Editing a nanobody against a bacterial putative pre-16S rRNA nuclease

Our target is a putative pre-16S rRNA nuclease from bacteria, possibly just one domain of it: MKYLGIDYGTRRLGLAVSGELDFSYPLAVIENTETLLSDIEKICKDNKIESIVIGESKDFAQNDNEIMTEVREFKAKLEESLGLPVHLHPEFLTSMEAERLQGSNSLNDASAAALILKSYLDTINNKNNNI

Our starting nanobody, numbered sequentially along its chain, is: EVQLAESGGGLVEPGGSLRLSCAASGRTSGIAQLGWGRQAPGKQRELVATIFNDGSTQYVDSVKGRFTISRDNAKNTVYLQMNSLKPEDTAVYYCNAWVLRPGGLPGESWGQGTQVTVSS

Predicted complex (target, then binder):
Amino acid sequence: MKYLGIDYGTRRLGLAVSGELDFSYPLAVIENTETLLSDIEKICKDNKIESIVIGESKDFAQNDNEIMTEVREFKAKLEESLGLPVHLHPEFLTSMEAERLQGSNSLNDASAAALILKSYLDTINNKNNNI
Amino acid sequence: EVQLAESGGGLVEPGGSLRLSCAASGRTSGIAQLGWGRQAPGKQRELVATIFNDGSTQYVDSVKGRFTISRDNAKNTVYLQMNSLKPEDTAVYYCNAWVLRPGGLPGESWGQGTQVTVSS
């Protein structure tokens, strides 16, 4: 199954894709504009995406509900428009957002999306093996 | 542009070990992921291990537990420690860098390759 990973931001989205053998790769950074939904639809079509993973963010500790409201609305729009499964992956994103915001690594948004996607794929692979 | 230089390949008996090294130079600030791929005779080149800037790793199943990827950020160097080598590991091993460009598609950089031969 081919996945798109998304690091959702109010101004920009980092994007990642799963490759063969479930390796995760940074893909692109795109702007969060009025065309966002059609931009994602094109990317999903061009890369033959079958499922989407969106990170949950805590980069606005006092405003976490505001960005997550936006993320959940975006998730619903993607599900409706694309008919693809969309998953939220909360815990890895919190750690990655803190590192990105602190500037401790020169990671860009696409690299953060790839780590979100890697964390999700690791989780579902362990779940399938452990039970 | 990123330049990649591999070393450490050679001939080894089954069960033996080798350590590959790859030095990255040039415009290394855009590197989001370093890795190793290999190409056996008559096969497509495949990635076998990658390492993210935060040290997280990914491996193909056929090398898990036998190969370890690591990096030394001070030297801009990535390593592949290969243990318990098997004849099927015989290939040209290539260093790989996954490079992000502002406003562009991701680009891969590959090294020239180093031969690893595992035979009795």

The structures and effects described here come from a structural model, so they are plausible but unverified predictions.

The first candidate carries T57D in CDR2 and L100Y in CDR3. The predicted verdict is a severely impaired binder. In the parent, T57 only grazes the target's K118, while L100 rests against the target's P26. After the edits, the model finds no reliable placement for the nanobody. A bulkier ring near P26 or the new negative charge could be responsible, but we cannot separate them.

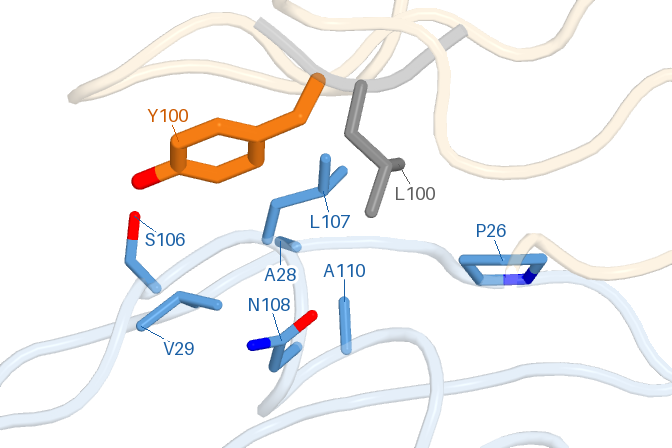
L100Y near the target's P26, S106 and L107, with the old side chain gray, the new one orange and target residues blue. These views use one predicted model apiece and draw its polar contacts as dashes; only those that persist from model to model count as bonds in the text.

Next we take T50H, F52D and T57N in CDR2, with P106F in CDR3. Upon these edits, the complex is predicted to form far less readily, and its geometry becomes uncertain. In the parent, T50 touches the target's F23, P106 touches its L27, and F52 lies against A114, L115 and K118 on a target helix. Putting a charged aspartate on that largely nonpolar patch is a plausible cost, though any of the edits may contribute.

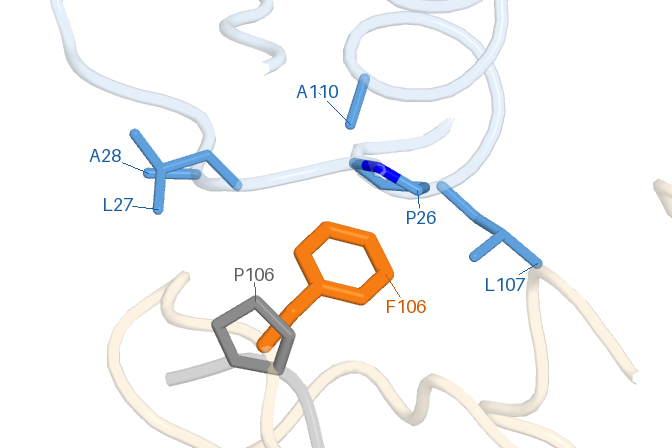
P106F beside the target's P26, L27, A28, L107 and A110.

Now consider Q33A in CDR1, with W98H, L105Q and P106F in CDR3. The computation gives much weaker binding, with no dependable pose. The parent's Q33 hydrogen-bonds to the backbone of the target's S24, and its W98 covers the target's Y25 and P26 while bonding to the P26 backbone. L105 has no consistent partner. Shrinking both Q33 and W98 may leave this strand poorly held.

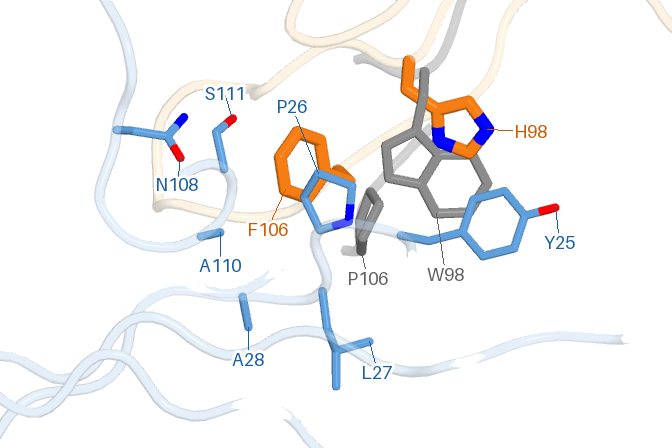
P106F and W98H laid onto the parent's pose, near the target's Y25, P26 and L27.

The next entry pairs F52Y with Q58F, both in CDR2. Its predicted verdict is a badly impaired binder, which the model cannot place with confidence. The parent's Q58 lies along the target's F23, S24 and K118 and hydrogen-bonds to the S24 backbone, a bond that a phenylalanine side chain cannot make. Tyrosine at 52 also brings a hydroxyl to the helix patch. Either could matter.

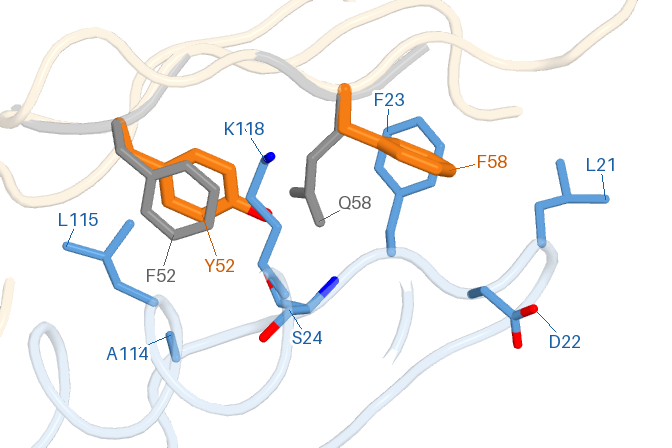
F52Y and Q58F laid onto the parent's pose, with the target's F23, S24, L115 and K118.

Let us try P106F by itself. Upon this edit, the complex is predicted to form more readily. Proline reached only the target's L27. Phenylalanine spans P26, L27 and A28 on the strand and L107 and A110 on a helix, a nonpolar surface well suited to its ring. It also gains a backbone-to-backbone hydrogen bond with L27, and unlike proline it has an amide hydrogen to offer.

Nearby, the binder's A32 gains the target's L107, L100 shifts from the target's P26 to its S106, and W98 loses its hydrogen bond. This candidate becomes the parent, and we learn that the earlier losses probably came from the edits accompanying P106F.

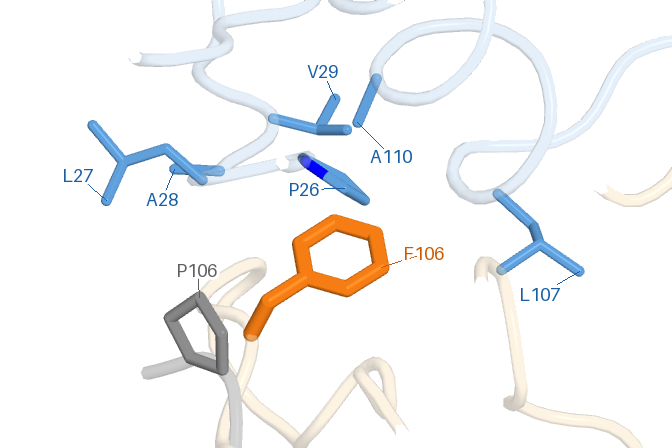
P106F among the target's P26, L27, A28, L107 and A110.

To this parent we add G30D and A32T in CDR1, S56D in CDR2 and G103M in CDR3. Computed binding is weaker. D56 forms a salt bridge with the target's K118, and T32 trades contact with the target's L107 for a hydrogen bond to S111. Positions 30 and 103 stay peripheral, and the binder's Q33 loses the target's P26. New polar bonds have to repay the cost of shedding water, and these may not make up for the lost nonpolar contact.

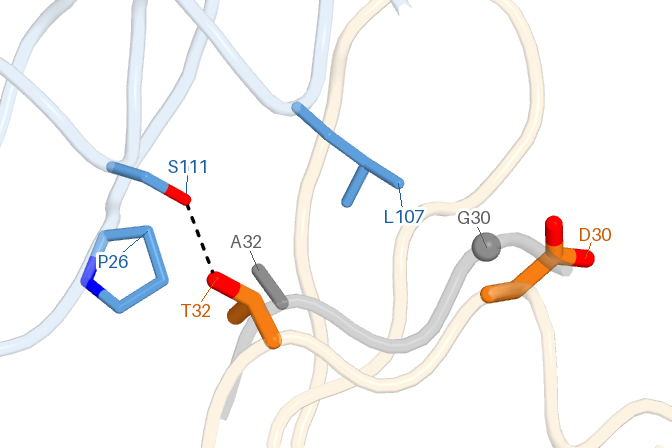
A32T and G30D near the target's P26, L107 and S111.

Here is A32T with F52Q. The verdict, as predicted, is a greatly impaired binder with no settled pose. In the parent, A32 sits against the target's P26 and L107, and F52 covers its S24, A114, L115 and K118. The previous candidate kept a pose with T32, so suspicion falls on exchanging the aromatic ring for a flexible, polar glutamine.

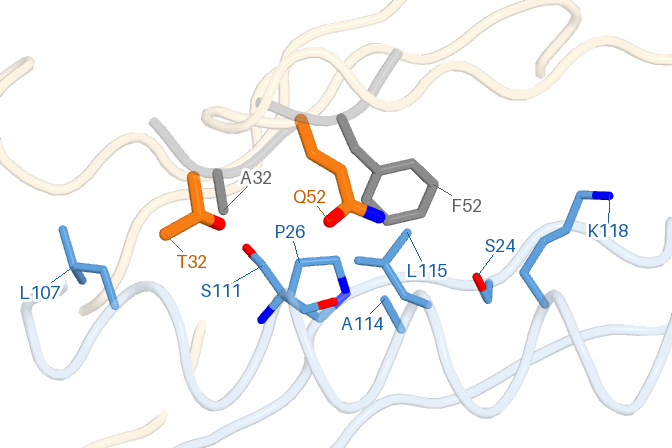
F52Q and A32T with the target's P26, L107, A114, L115 and K118.

We turn to L105P, alone in CDR3. Upon this edit, the modelled complex forms less readily. Leucine and proline both merely brush the target's L27 and A28, but next door the binder's G104 loses its backbone hydrogen bond to the target's V29. The binder's A32 and L47 also lose contacts, while Q33 gains the target's Y25. Proline restricts the backbone, so it probably pulls the loop out of line with the target strand.

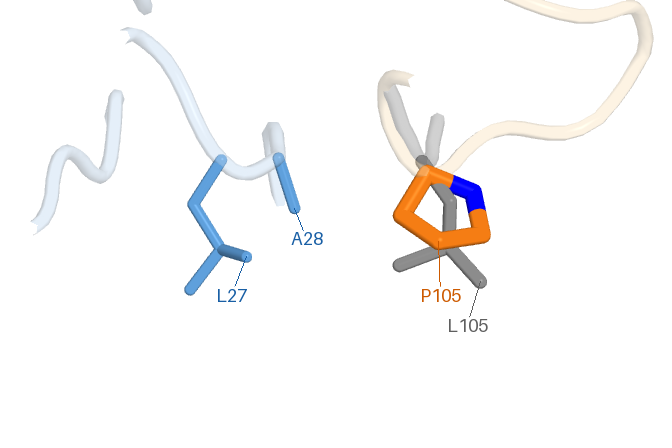
L105P beside the target's L27 and A28.

Next come A32R and G103T. Binding is computed to be weaker. Alanine nestled against the target's P26 and L107, whereas arginine only skims N105 and S111. Position 103 loses its faint touch on the target's V29, and the binder's L47, L100 and F106 each give up contact. A long, charged side chain may be awkward at 32, although replacing a flexible glycine could also disturb CDR3.

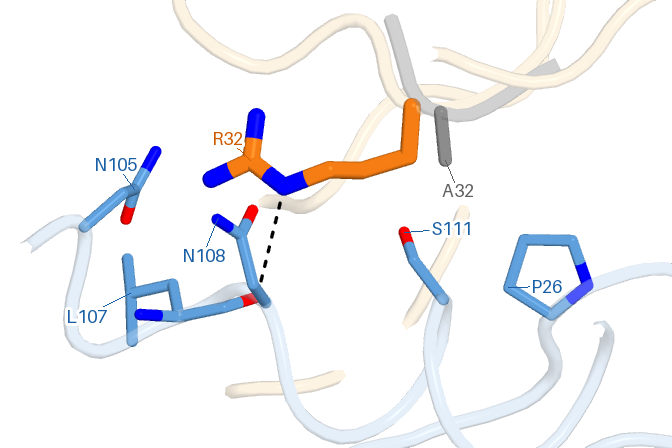
A32R near the target's P26, N105, L107 and S111.

This entry combines S29I and I31N in CDR1 with F52V and G104E. The predicted verdict is a heavily impaired binder, without a trustworthy pose. The parent's S29 and I31 hardly reach the target's L107, and its G104 bonds to the target's V29 through the backbone. Valine keeps position 52 nonpolar but may be too short to cover the helix patch, though this combination cannot establish that.

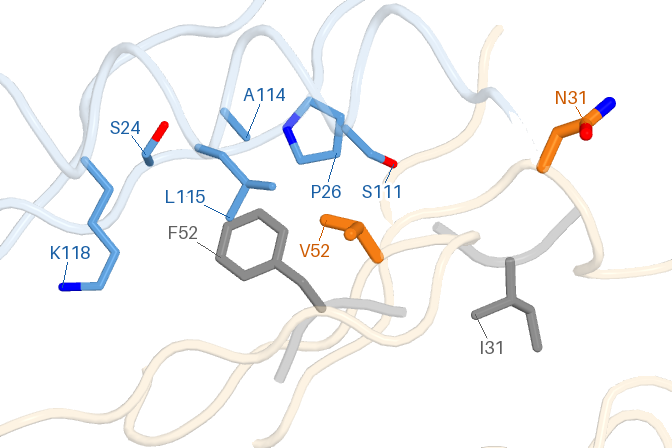
F52V and I31N with the target's S24, A114, L115 and K118.

Now we pair F52W with F106E. Upon these edits, the complex is predicted to form much less readily, and no convincing arrangement emerges. Both of these phenylalanines meet largely nonpolar surfaces in the parent. Glutamate would place a charge between the target's L27 and L107, while tryptophan asks for more room beside its A114 and L115.

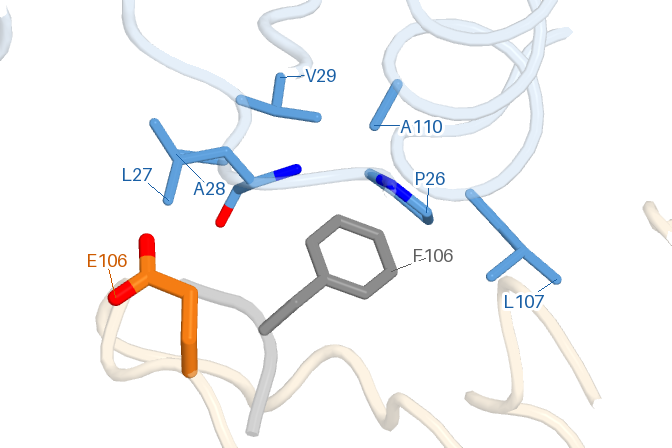
F106E laid onto the parent's pose, near the target's L27, L107 and A110.

What about F106W alone? Computed binding is far weaker, and the pose is no longer well defined. Tryptophan keeps the aromatic character, but it is larger and carries a polar ring nitrogen. The surface between the target's L27, L107 and A110 apparently prefers phenylalanine, though we have no dependable contacts to show why.

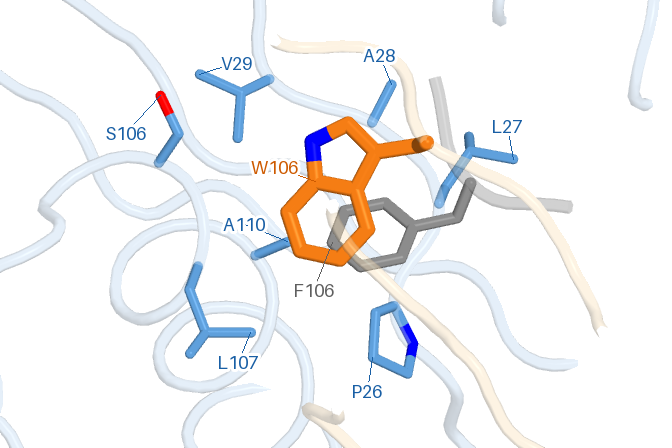
F106W with the target's P26, L27, L107 and A110.

Our next entry is Q33L with G104E. The predicted verdict is an improved binder. Position 33 gives up its hydrogen bond to the target's S24 and its contact with P26, and leucine settles against Y25. E104 keeps the backbone bond to the target's V29, adds contact with that residue and hydrogen-bonds to the target's S106. The binder's A32 loses the target's P26 and L107, and L47 loses Y25.

Leucine suits an aromatic neighbor, and glutamate may help tie the loop to both strand and helix, but we cannot divide the credit. Both edits pass into the new parent.

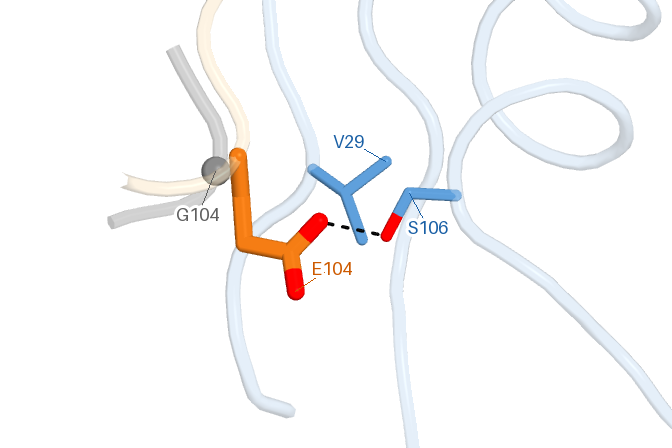
G104E beside the target's V29 and S106.

From there we make Q58V. Upon this edit, the predicted complex forms far less readily and has no reliable pose. Glutamine reached along the target's F23 and K118 and hydrogen-bonded to the S24 backbone. Valine is shorter and has no polar tip. Together with the earlier Q58F candidate, this suggests that the position needs both reach and hydrogen bonding.

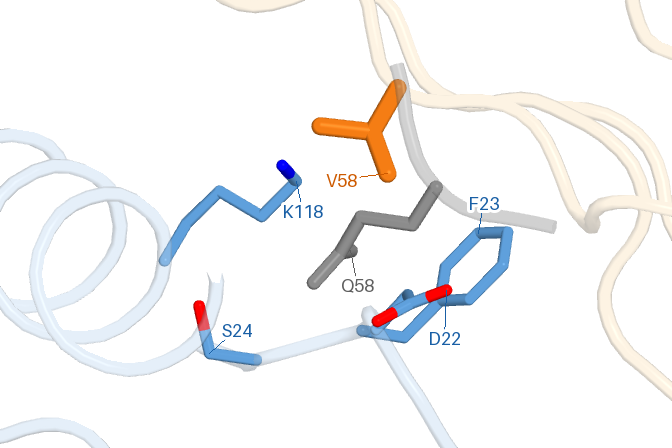
Q58V near the target's F23, S24 and K118.

Consider T50I in CDR2, with L100S, L105Y and F106W in CDR3. Computed binding is much weaker. This time tryptophan has a pose, keeping the contacts of F106 and adding the target's A28 and S106. I50 still meets the target's F23, and Y105 gains A28. However, S100 lets go of the target's S106, and the binder's F52 and S56 both lose K118. Those losses may matter, but the contacts do not explain so large a drop.

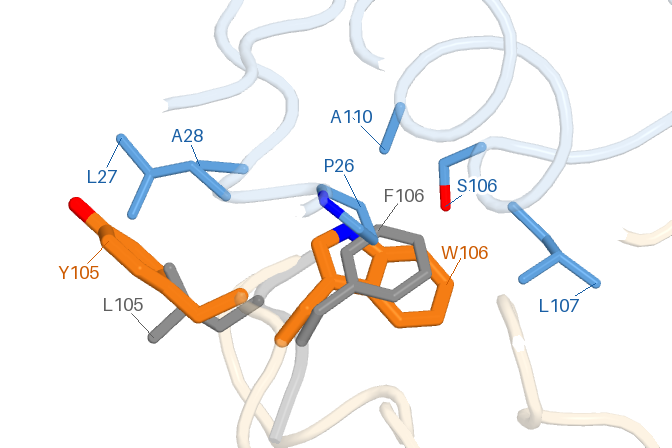
F106W and L105Y with the target's L27, A28, S106, L107 and A110.

Take G30S in CDR1, S56T and T57Q in CDR2, and G107T in CDR3. The predicted verdict is an improved binder. T56 keeps the target's K118 and adds L115, plausibly through its extra methyl group. S30 and Q57 remain marginal, and T107 makes no steady contact. The binder's A32 regains the target's L107, while F52 loses K118 and D54 loses L115. These modest shifts single out no one cause, and all the edits are kept.

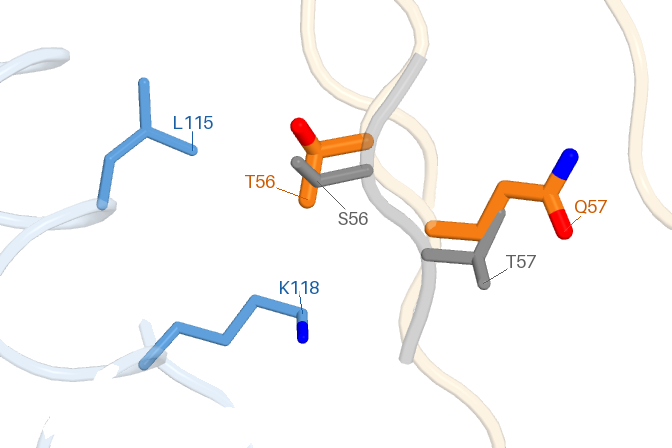
S56T and T57Q beside the target's L115 and K118.

That candidate is the best overall, carrying G30S, Q33L, S56T, T57Q, G104E, F106 in place of proline, and G107T. It is predicted to bind far better than the starting nanobody, with moderate confidence in the interface.

Its sequence is: EVQLAESGGGLVEPGGSLRLSCAASGRTSSIALLGWGRQAPGKQRELVATIFNDGTQQYVDSVKGRFTISRDNAKNTVYLQMNSLKPEDTAVYYCNAWVLRPGELFTESWGQGTQVTVSS

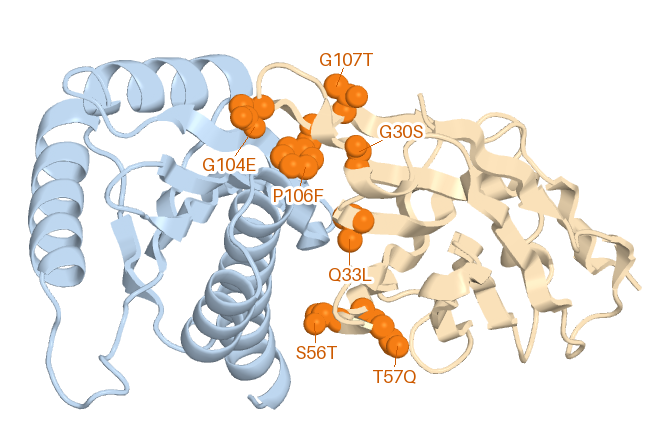
The whole final complex, with the target pale blue, the binder pale orange and side chains that differ from the start as orange spheres.

So what does this target want? The predictions favor a binder that follows the strand from F23 to V29 and covers the helical surface beside it. The clearest preferences are at binder position 106, for a phenylalanine between the target's L27, L107 and A110, and at 58, for a glutamine bonding to the target's S24 backbone. Phenylalanine at 52, against the target's A114 and L115, also looks important, although it is only ever replaced alongside other edits.

Around these, the favored binder uses L33 and W98 to cover the target's Y25, with W98 also on P26, and L47, T50 and V60 to surround its F23. It keeps a small alanine at 32 by the target's L107, a threonine at 56 by L115 and K118, and a leucine at 100 by the target's S106. Its CDR3 backbone bonds to the target's L27 and V29, with E104 also bonding to S106.

The predictions argue against proline at binder position 105, tryptophan at 106 and a nonpolar residue at 58, and more tentatively against charges at 32, 52 or 106. An added salt bridge or a larger ring does not by itself make a design more favorable.